# Two helices against a PepSY domain

The surface covered by this minibinder was mostly β-strand, with a few adjoining loops, and rich in charged side chains. It belonged to a PepSY domain-containing protein from Alcanivoracaceae, and the 64-residue binder laid two helices across it.

Target sequence: MGALSMPMAQADISVEDLHGVLERSAEYGFTYYKDIEIDDDGSAEIEGWLAGNAMAKVTFSAQGAVVEERTRGERERKHSMQQSDVRAAVQAAAGEGLTRVDDVQINRKNVIEVEGQTADGKDIDVRVQLGSFDIVKVDKDD

Starting binder: MSEEEKEKIRSELLDDYEDILDELQYDFFEAIENMNIGTRRRKRKAFKAFKAQLIKAYDRYLHA

Folding the sequences together gives this model.
Amino acid sequence: MGALSMPMAQADISVEDLHGVLERSAEYGFTYYKDIEIDDDGSAEIEGWLAGNAMAKVTFSAQGAVVEERTRGERERKHSMQQSDVRAAVQAAAGEGLTRVDDVQINRKNVIEVEGQTADGKDIDVRVQLGSFDIVKVDKDD
Amino acid sequence: MSEEEKEKIRSELLDDYEDILDELQYDFFEAIENMNIGTRRRKRKAFKAFKAQLIKAYDRYLHA
Repeated sequence: MGALSMPMAQADISVEDLHGVLERSAEYGFTYYKDIEIDDDGSAEIEGWLAGNAMAKVTFSAQGAVVEERTRGERERKHSMQQSDVRAAVQAAAGEGLTRVDDVQINRKNVIEVEGQTADGKDIDVRVQLGSFDIVKVDKDD
Repeated sequence: MSEEEKEKIRSELLDDYEDILDELQYDFFEAIENMNIGTRRRKRKAFKAFKAQLIKAYDRYLHA
């Protein structure tokens, strides 16, 4: 009998497609990032800082349109990533087998967490030290 | 107080609450680091959904 075909759920984007999200967020005005989250419909929610210390939370559709935006006012830019830091952390996570990204965030210890899935669809969370981009820890679904 | 001034205060209170929830998120994940109850990715997705609900509940409280 015929092969069973199941649609693959995509609650994330490829590492390659993340570059487009970063470029669009920079065009919007983000200079520093706190959290990048990819939703099930391919939209991207970005929290970070615009010029100066003006913190914002913006949602971009899968097609790149701004669909929601909120200014949080001035917040001290502690524990933040530049775009190059996001790219470096994701590259480090890719070296551990991550191929799809659904979240990149930095915590108050300046550890960047890159979350997503491996090529075979298993959950993976890679913790990367800001600055050195050394792997702090890898959590894989077994 | 004008409606505009009230809304600005509510917005500032929501922002402060969100900062508190971000600190709680960090503390929570430190506390559960060694618990084997699912992947870290799944735990984070669940907590972020819960955080969104807490923010909405506080927003409703501020408008009561």

All structures and outcomes here were predicted rather than measured, so real binding may differ. Each mutant was built from and compared with the best design so far, called the reference.

## The helix 2 face and the start of helix 1

Owing to S11K/L13Q/R44K, the predicted complex weakened, and the starting design remained the reference. On helix 2, the binder's Arg44 had formed salt bridges with target Glu113, Glu115 and Asp125 and a hydrogen bond with Gln105. The shorter lysine kept only the glutamates. Binder positions 11 and 13 made no steady contact before or after, but might have affected the fold, so no single substitution could be blamed.

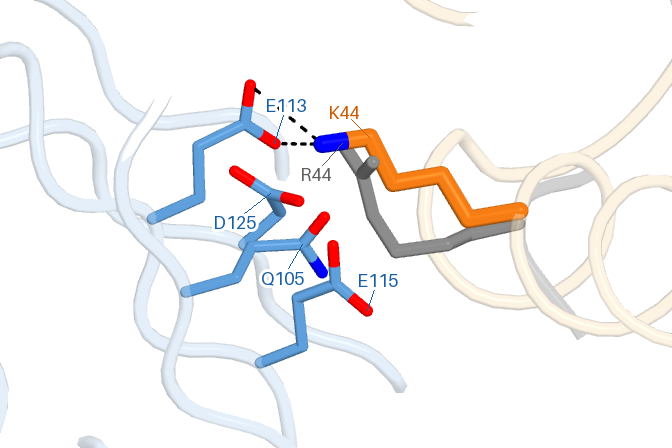
R44K, with the old side chain in gray, the new one in orange, and target Gln105, Glu113, Glu115 and Asp125 in blue. Only one of the repeated predictions is pictured each time, with dashes for its possible hydrogen bonds; the discussion ignores those that don't recur across predictions.

With E18K swapped in, the design ended up a weaker predicted binder. The binder's Glu18 had paired with target Lys57, Arg70 and Arg72. Lysine still rested against Arg72, but placed a positive charge beside both arginines, probably turning attraction into repulsion.

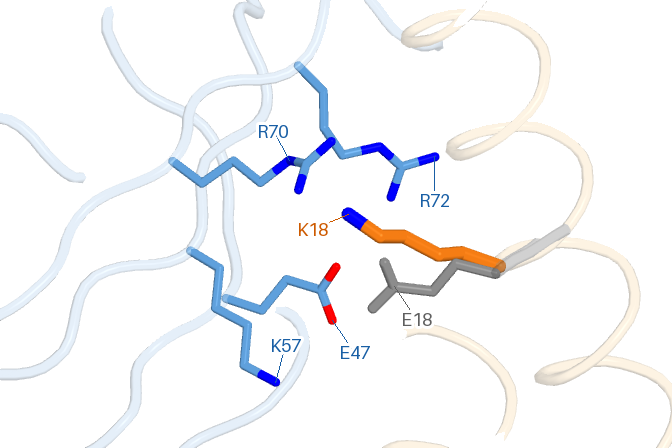
E18K beside target Glu47, Lys57, Arg70 and Arg72.

Once I32V was made, the binder was expected to grip the target more tightly, and this mutant became the reference. Neither isoleucine nor the smaller valine touched the target consistently. Elsewhere, binder Glu23 gained a backbone hydrogen bond with target Arg108, while binder Arg42 lost its salt bridge to target Asp123. These scattered changes did not explain the gain.

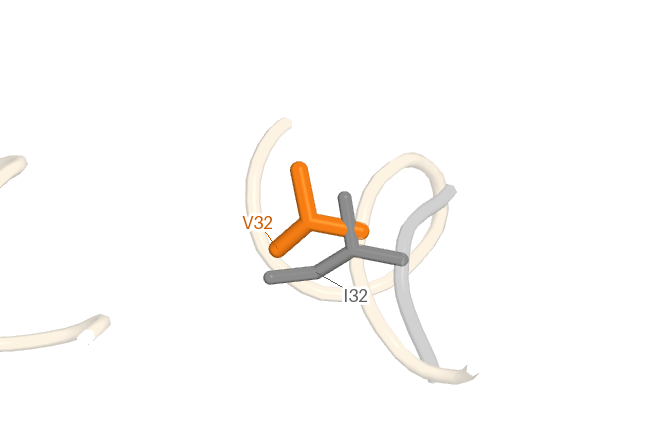
I32V, with no target residue near enough to be drawn.

S11K/K43L/R44K was strongly favorable for predicted binding and was carried forward alongside I32V. In the previous reference, binder Arg44 had settled among target Glu37, Asp102, Asp103 and Glu115. Lysine instead paired with Glu113 and Glu115 and hydrogen-bonded to Gln105. The binder's Lys11 only grazed target Thr71, and its Leu43 made no lasting contact.

The whole binder also shifted, bringing its Asp15 and Asp19 against target Arg75. S11K and R44K had both appeared in the weaker first mutant, so the difference presumably involved adding K43L, retaining Leu13 or building on Val32.

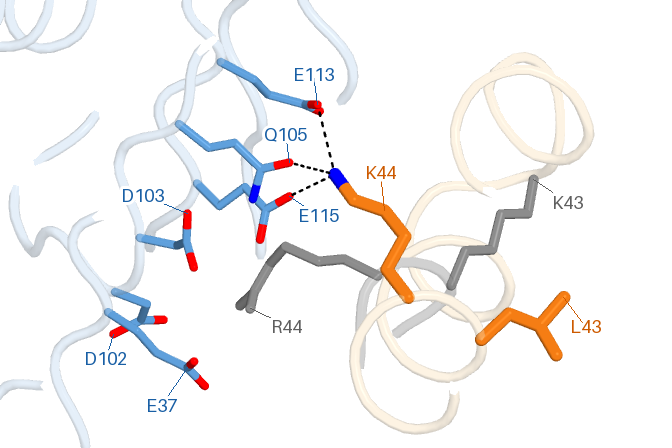
R44K and K43L with target Glu37, Asp102, Asp103, Gln105, Glu113 and Glu115.

## The target's Arg108 loop and neighboring strands

Within the binder, E30D left the computed affinity about the same and was not kept. Aspartate, though shorter than glutamate, still formed the salt bridge to target Arg108.

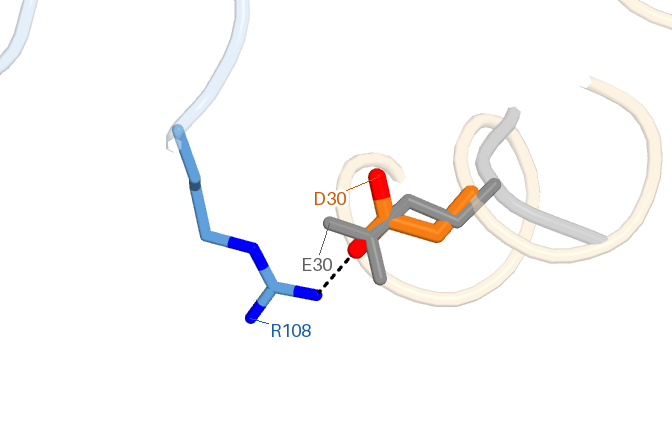
E30D next to target Arg108.

Owing to E23I/Y26V/R40H, the modelled complex weakened. Binder Ile23 lost the salt bridge that glutamate had made with target Arg108, and binder Val26 touched Arg108 without reaching Asn107 as tyrosine had. The binder's Arg40 had bridged target Glu113, Asp125 and Asp139, a patch that histidine, shorter and usually uncharged, merely brushed. Losing those pairings was a plausible cause, though the substitutions were not tested separately.

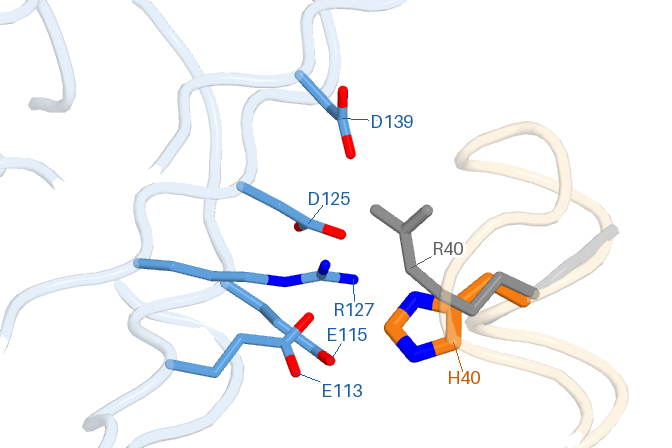
R40H with target Glu113, Glu115, Asp125, Arg127 and Asp139.

With D22N/Y26G/E30Y swapped in, the mutant was predicted to bind much like the reference, which stayed in place. Binder Asn22 gave up aspartate's salt bridges to target Lys34 and Arg72. Binder Gly26 traded ring packing for a backbone hydrogen bond with target Arg108, and binder Tyr30 leaned on target Lys109 instead of pairing with Arg108. The new loop contacts may have offset the losses.

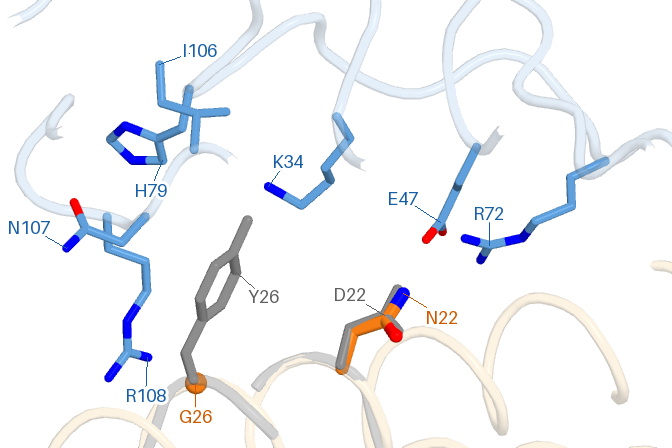
Y26G and D22N with target residues including Lys34, Glu47, Arg72, Asn107 and Arg108.

Once Y26L/I37T/R40M was made, the binder held the target more loosely in the model. Binder Leu26 kept contact only with target Arg108. The binder's Ile37 had lain across target Asp123, Ile124, Asp125, Asp139 and Asp141, and the smaller threonine let go of Ile124 and Asp139. Methionine at binder position 40 offered length but no charge for the nearby acids, again suggesting that arginine mattered there.

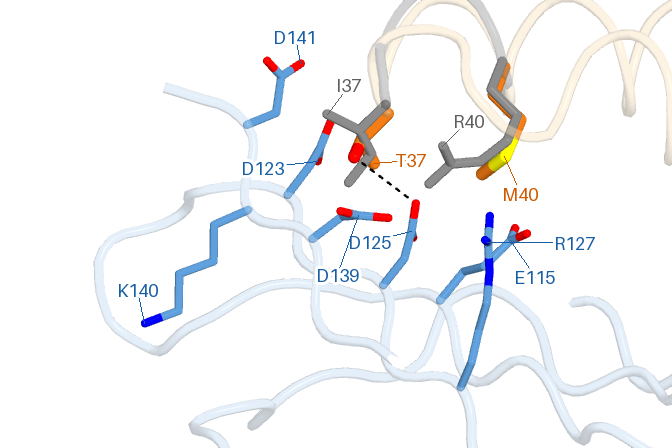
I37T and R40M with target residues including Asp123, Asp125, Arg127, Asp139 and Asp141.

## The target's strand arginines and the interface margins

E18Q was neutral for predicted binding and was not retained. Glutamine replaced the salt bridges to target Arg70 and Arg72 with hydrogen bonds to Arg70 and Glu47, while still lying against Arg72. Removing a negative charge near Glu47 may have compensated for the lost attraction.

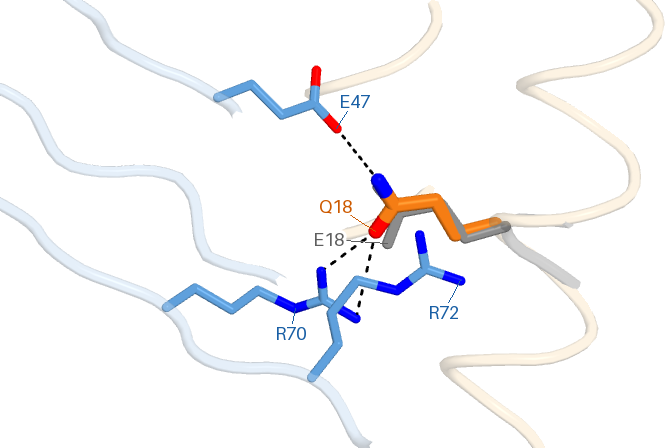
E18Q among target Glu47, Arg70 and Arg72.

The binder's E33L substitution did not appreciably alter its expected affinity, so the reference stood. A backbone hydrogen bond with target Arg127 gave way to leucine packing against the same residue, apparently an even trade.

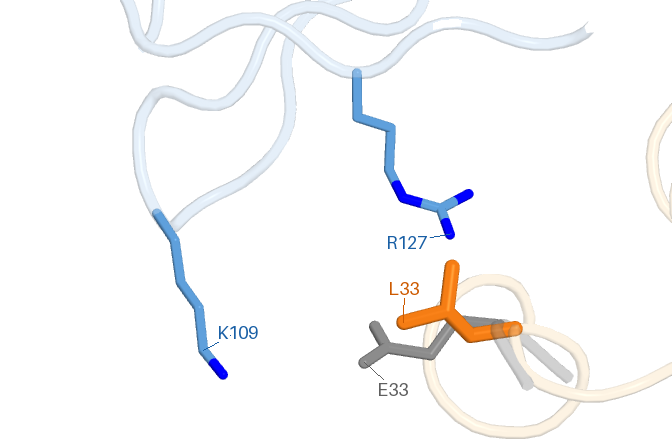
E33L near target Lys109 and Arg127.

With F50V, the predicted complex held together as before, and the reference was unchanged. Neither side chain had a persistent target contact, which probably explained why removing the aromatic ring mattered so little.

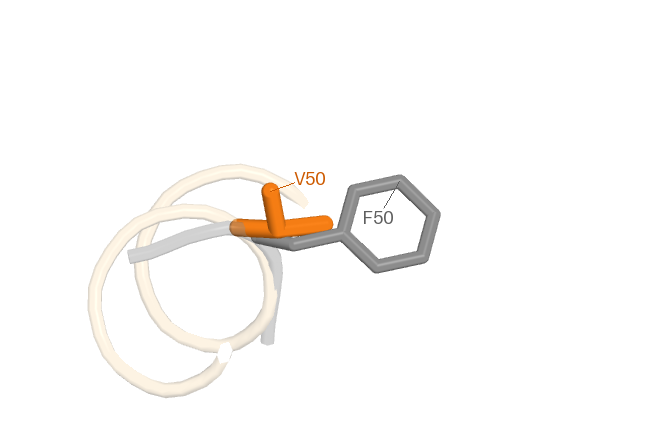
F50V, with no target residue close enough to appear.

Swapping in E18H gave a binder computed to be about level with the reference, and it was set aside. Histidine hydrogen-bonded to target Arg70 and Arg72 and packed against the latter, while binder Asp15 exchanged its salt bridge to Arg72 for one to Arg70. As with glutamine, a neutral polar side chain seemed sufficient here.

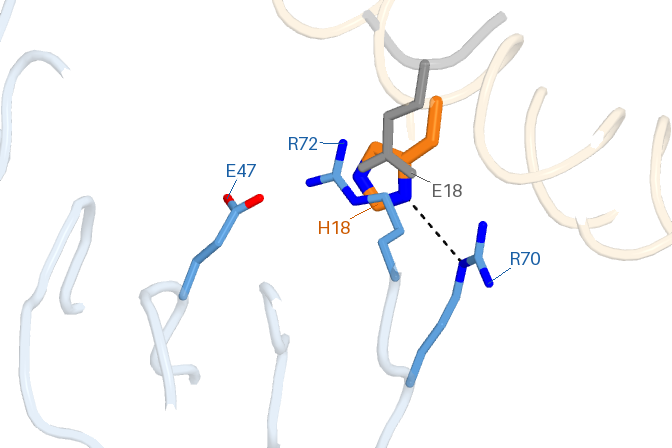
E18H facing target Glu47, Arg70 and Arg72.

## The acidic strands and the helix 1 face

Once E18A/R40I/R41L was made, the predicted grip became far looser. Binder Ala18 scarcely reached target Arg72, and binder Ile40 had no steady partner. The binder's Arg41 had paired with target Asp102, Asp123 and Asp125 and hydrogen-bonded to the backbone of Gly116 and Ile124, whereas leucine only rested on Glu115 and Asp123. Stripping both arginines from this acidic patch likely drove much of the decline, although alanine may have contributed.

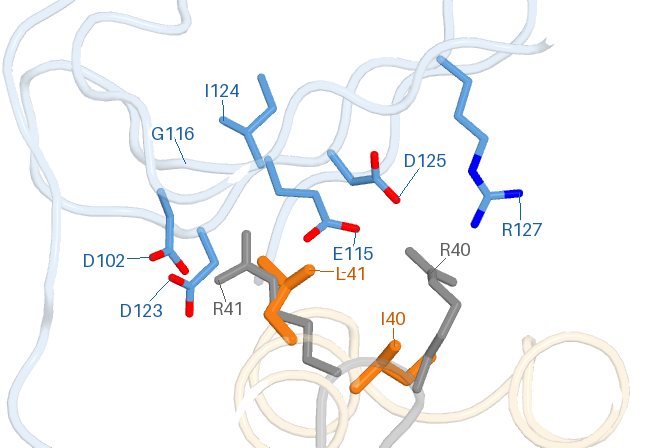
R41L and R40I with target residues including Asp102, Glu115, Asp123 and Asp125.

K11Y/D22R/I37N was unfavorable for modelled binding. Binder Tyr11 found no regular contact. Binder Arg22 gained a salt bridge to target Glu47 and touched Met55, but lost the pairing with Lys34 and faced Arg72 with a like charge. Binder Asn37 kept only target Asp139 from isoleucine's broad footprint. Either the charge reversal or the reduced packing could have been responsible.

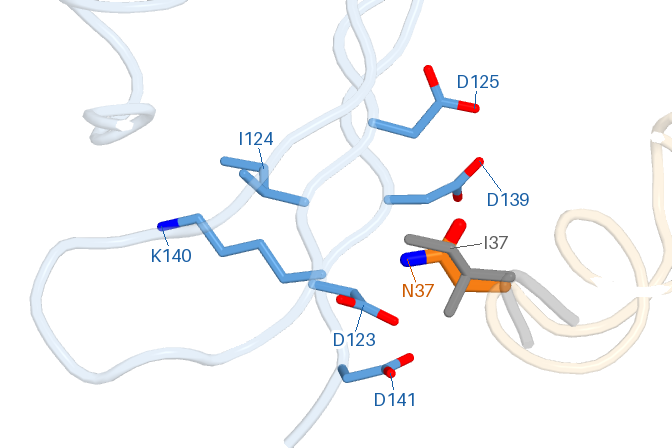
I37N with target Asp123, Ile124, Asp125, Asp139, Lys140 and Asp141.

Within the binder, D27S made little difference to predicted affinity and was not adopted. Serine's hydroxyl hydrogen-bonded to target Arg108, apparently an adequate replacement for the salt bridge.

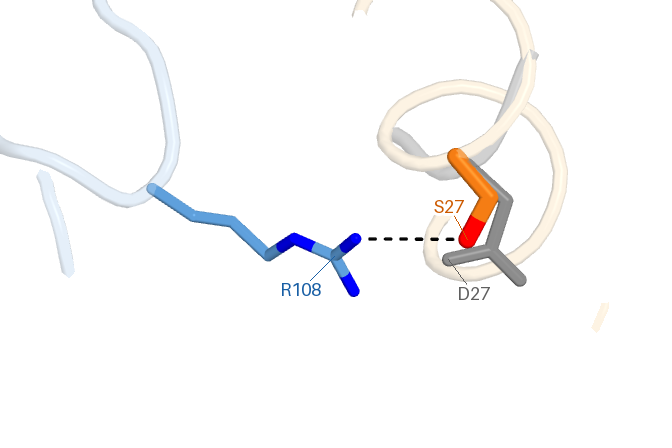
D27S beside target Arg108.

After K44Y, the computed complex stayed about as strong as before, and lysine was kept. Tyrosine hydrogen-bonded to target Glu113 and packed against Glu115, engaging lysine's acidic partners without a charge. A positive side chain therefore seemed optional here.

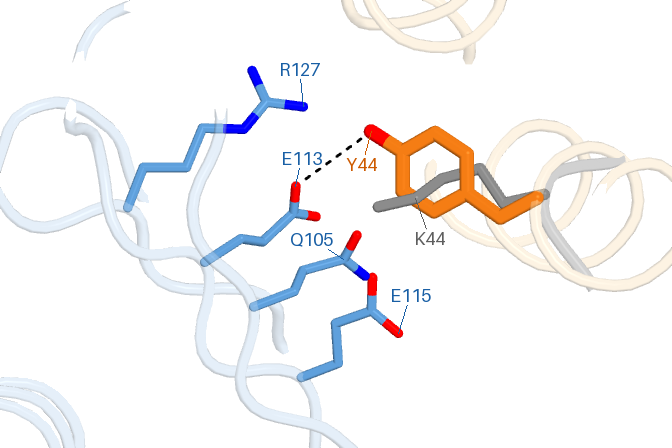
K44Y with target Gln105, Glu113, Glu115 and Arg127.

## The whole interface

The best design carried S11K/I32V/K43L/R44K and was predicted to bind far better than the start, with a confidently modelled interface.

Final binder: MSEEEKEKIRKELLDDYEDILDELQYDFFEAVENMNIGTRRRLKKAFKAFKAQLIKAYDRYLHA

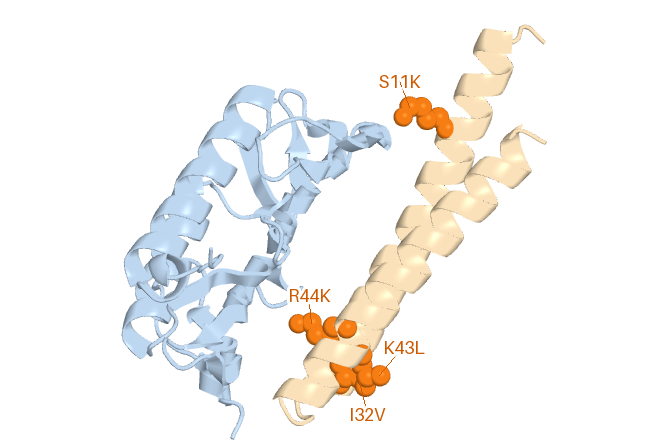
The final complex, with the target in pale blue, the binder in pale orange, and side chains that differ from the start as orange spheres.

The predictions favored a binder whose charges complemented the target's. On helix 2, that meant Arg40 and Arg41 reaching the acidic strands, supported by Lys48, with a bulky nonpolar Ile37 lying across the sheet. Every mutant that replaced binder residue 37, 40 or 41 fared worse, although each carried other substitutions too. Position 44 accepted lysine or tyrosine, both able to engage target Glu113 and Glu115. The binder's Val32 and Leu43 accompanied gains without steady target contacts, and only Val32 was tested alone.

On helix 1, the favored design set Asp15, Glu18, Asp19 and Asp22 against the basic patch around target Arg72. Binder position 18 worked with an acidic or neutral polar side chain, and positions 27 and 30, by the target's Arg108 loop, tolerated losing their charge. The predictions argued against placing positive side chains beside target Arg70 and Arg72, making binder position 37 small and polar, or taking the arginines away from the target's acidic strands.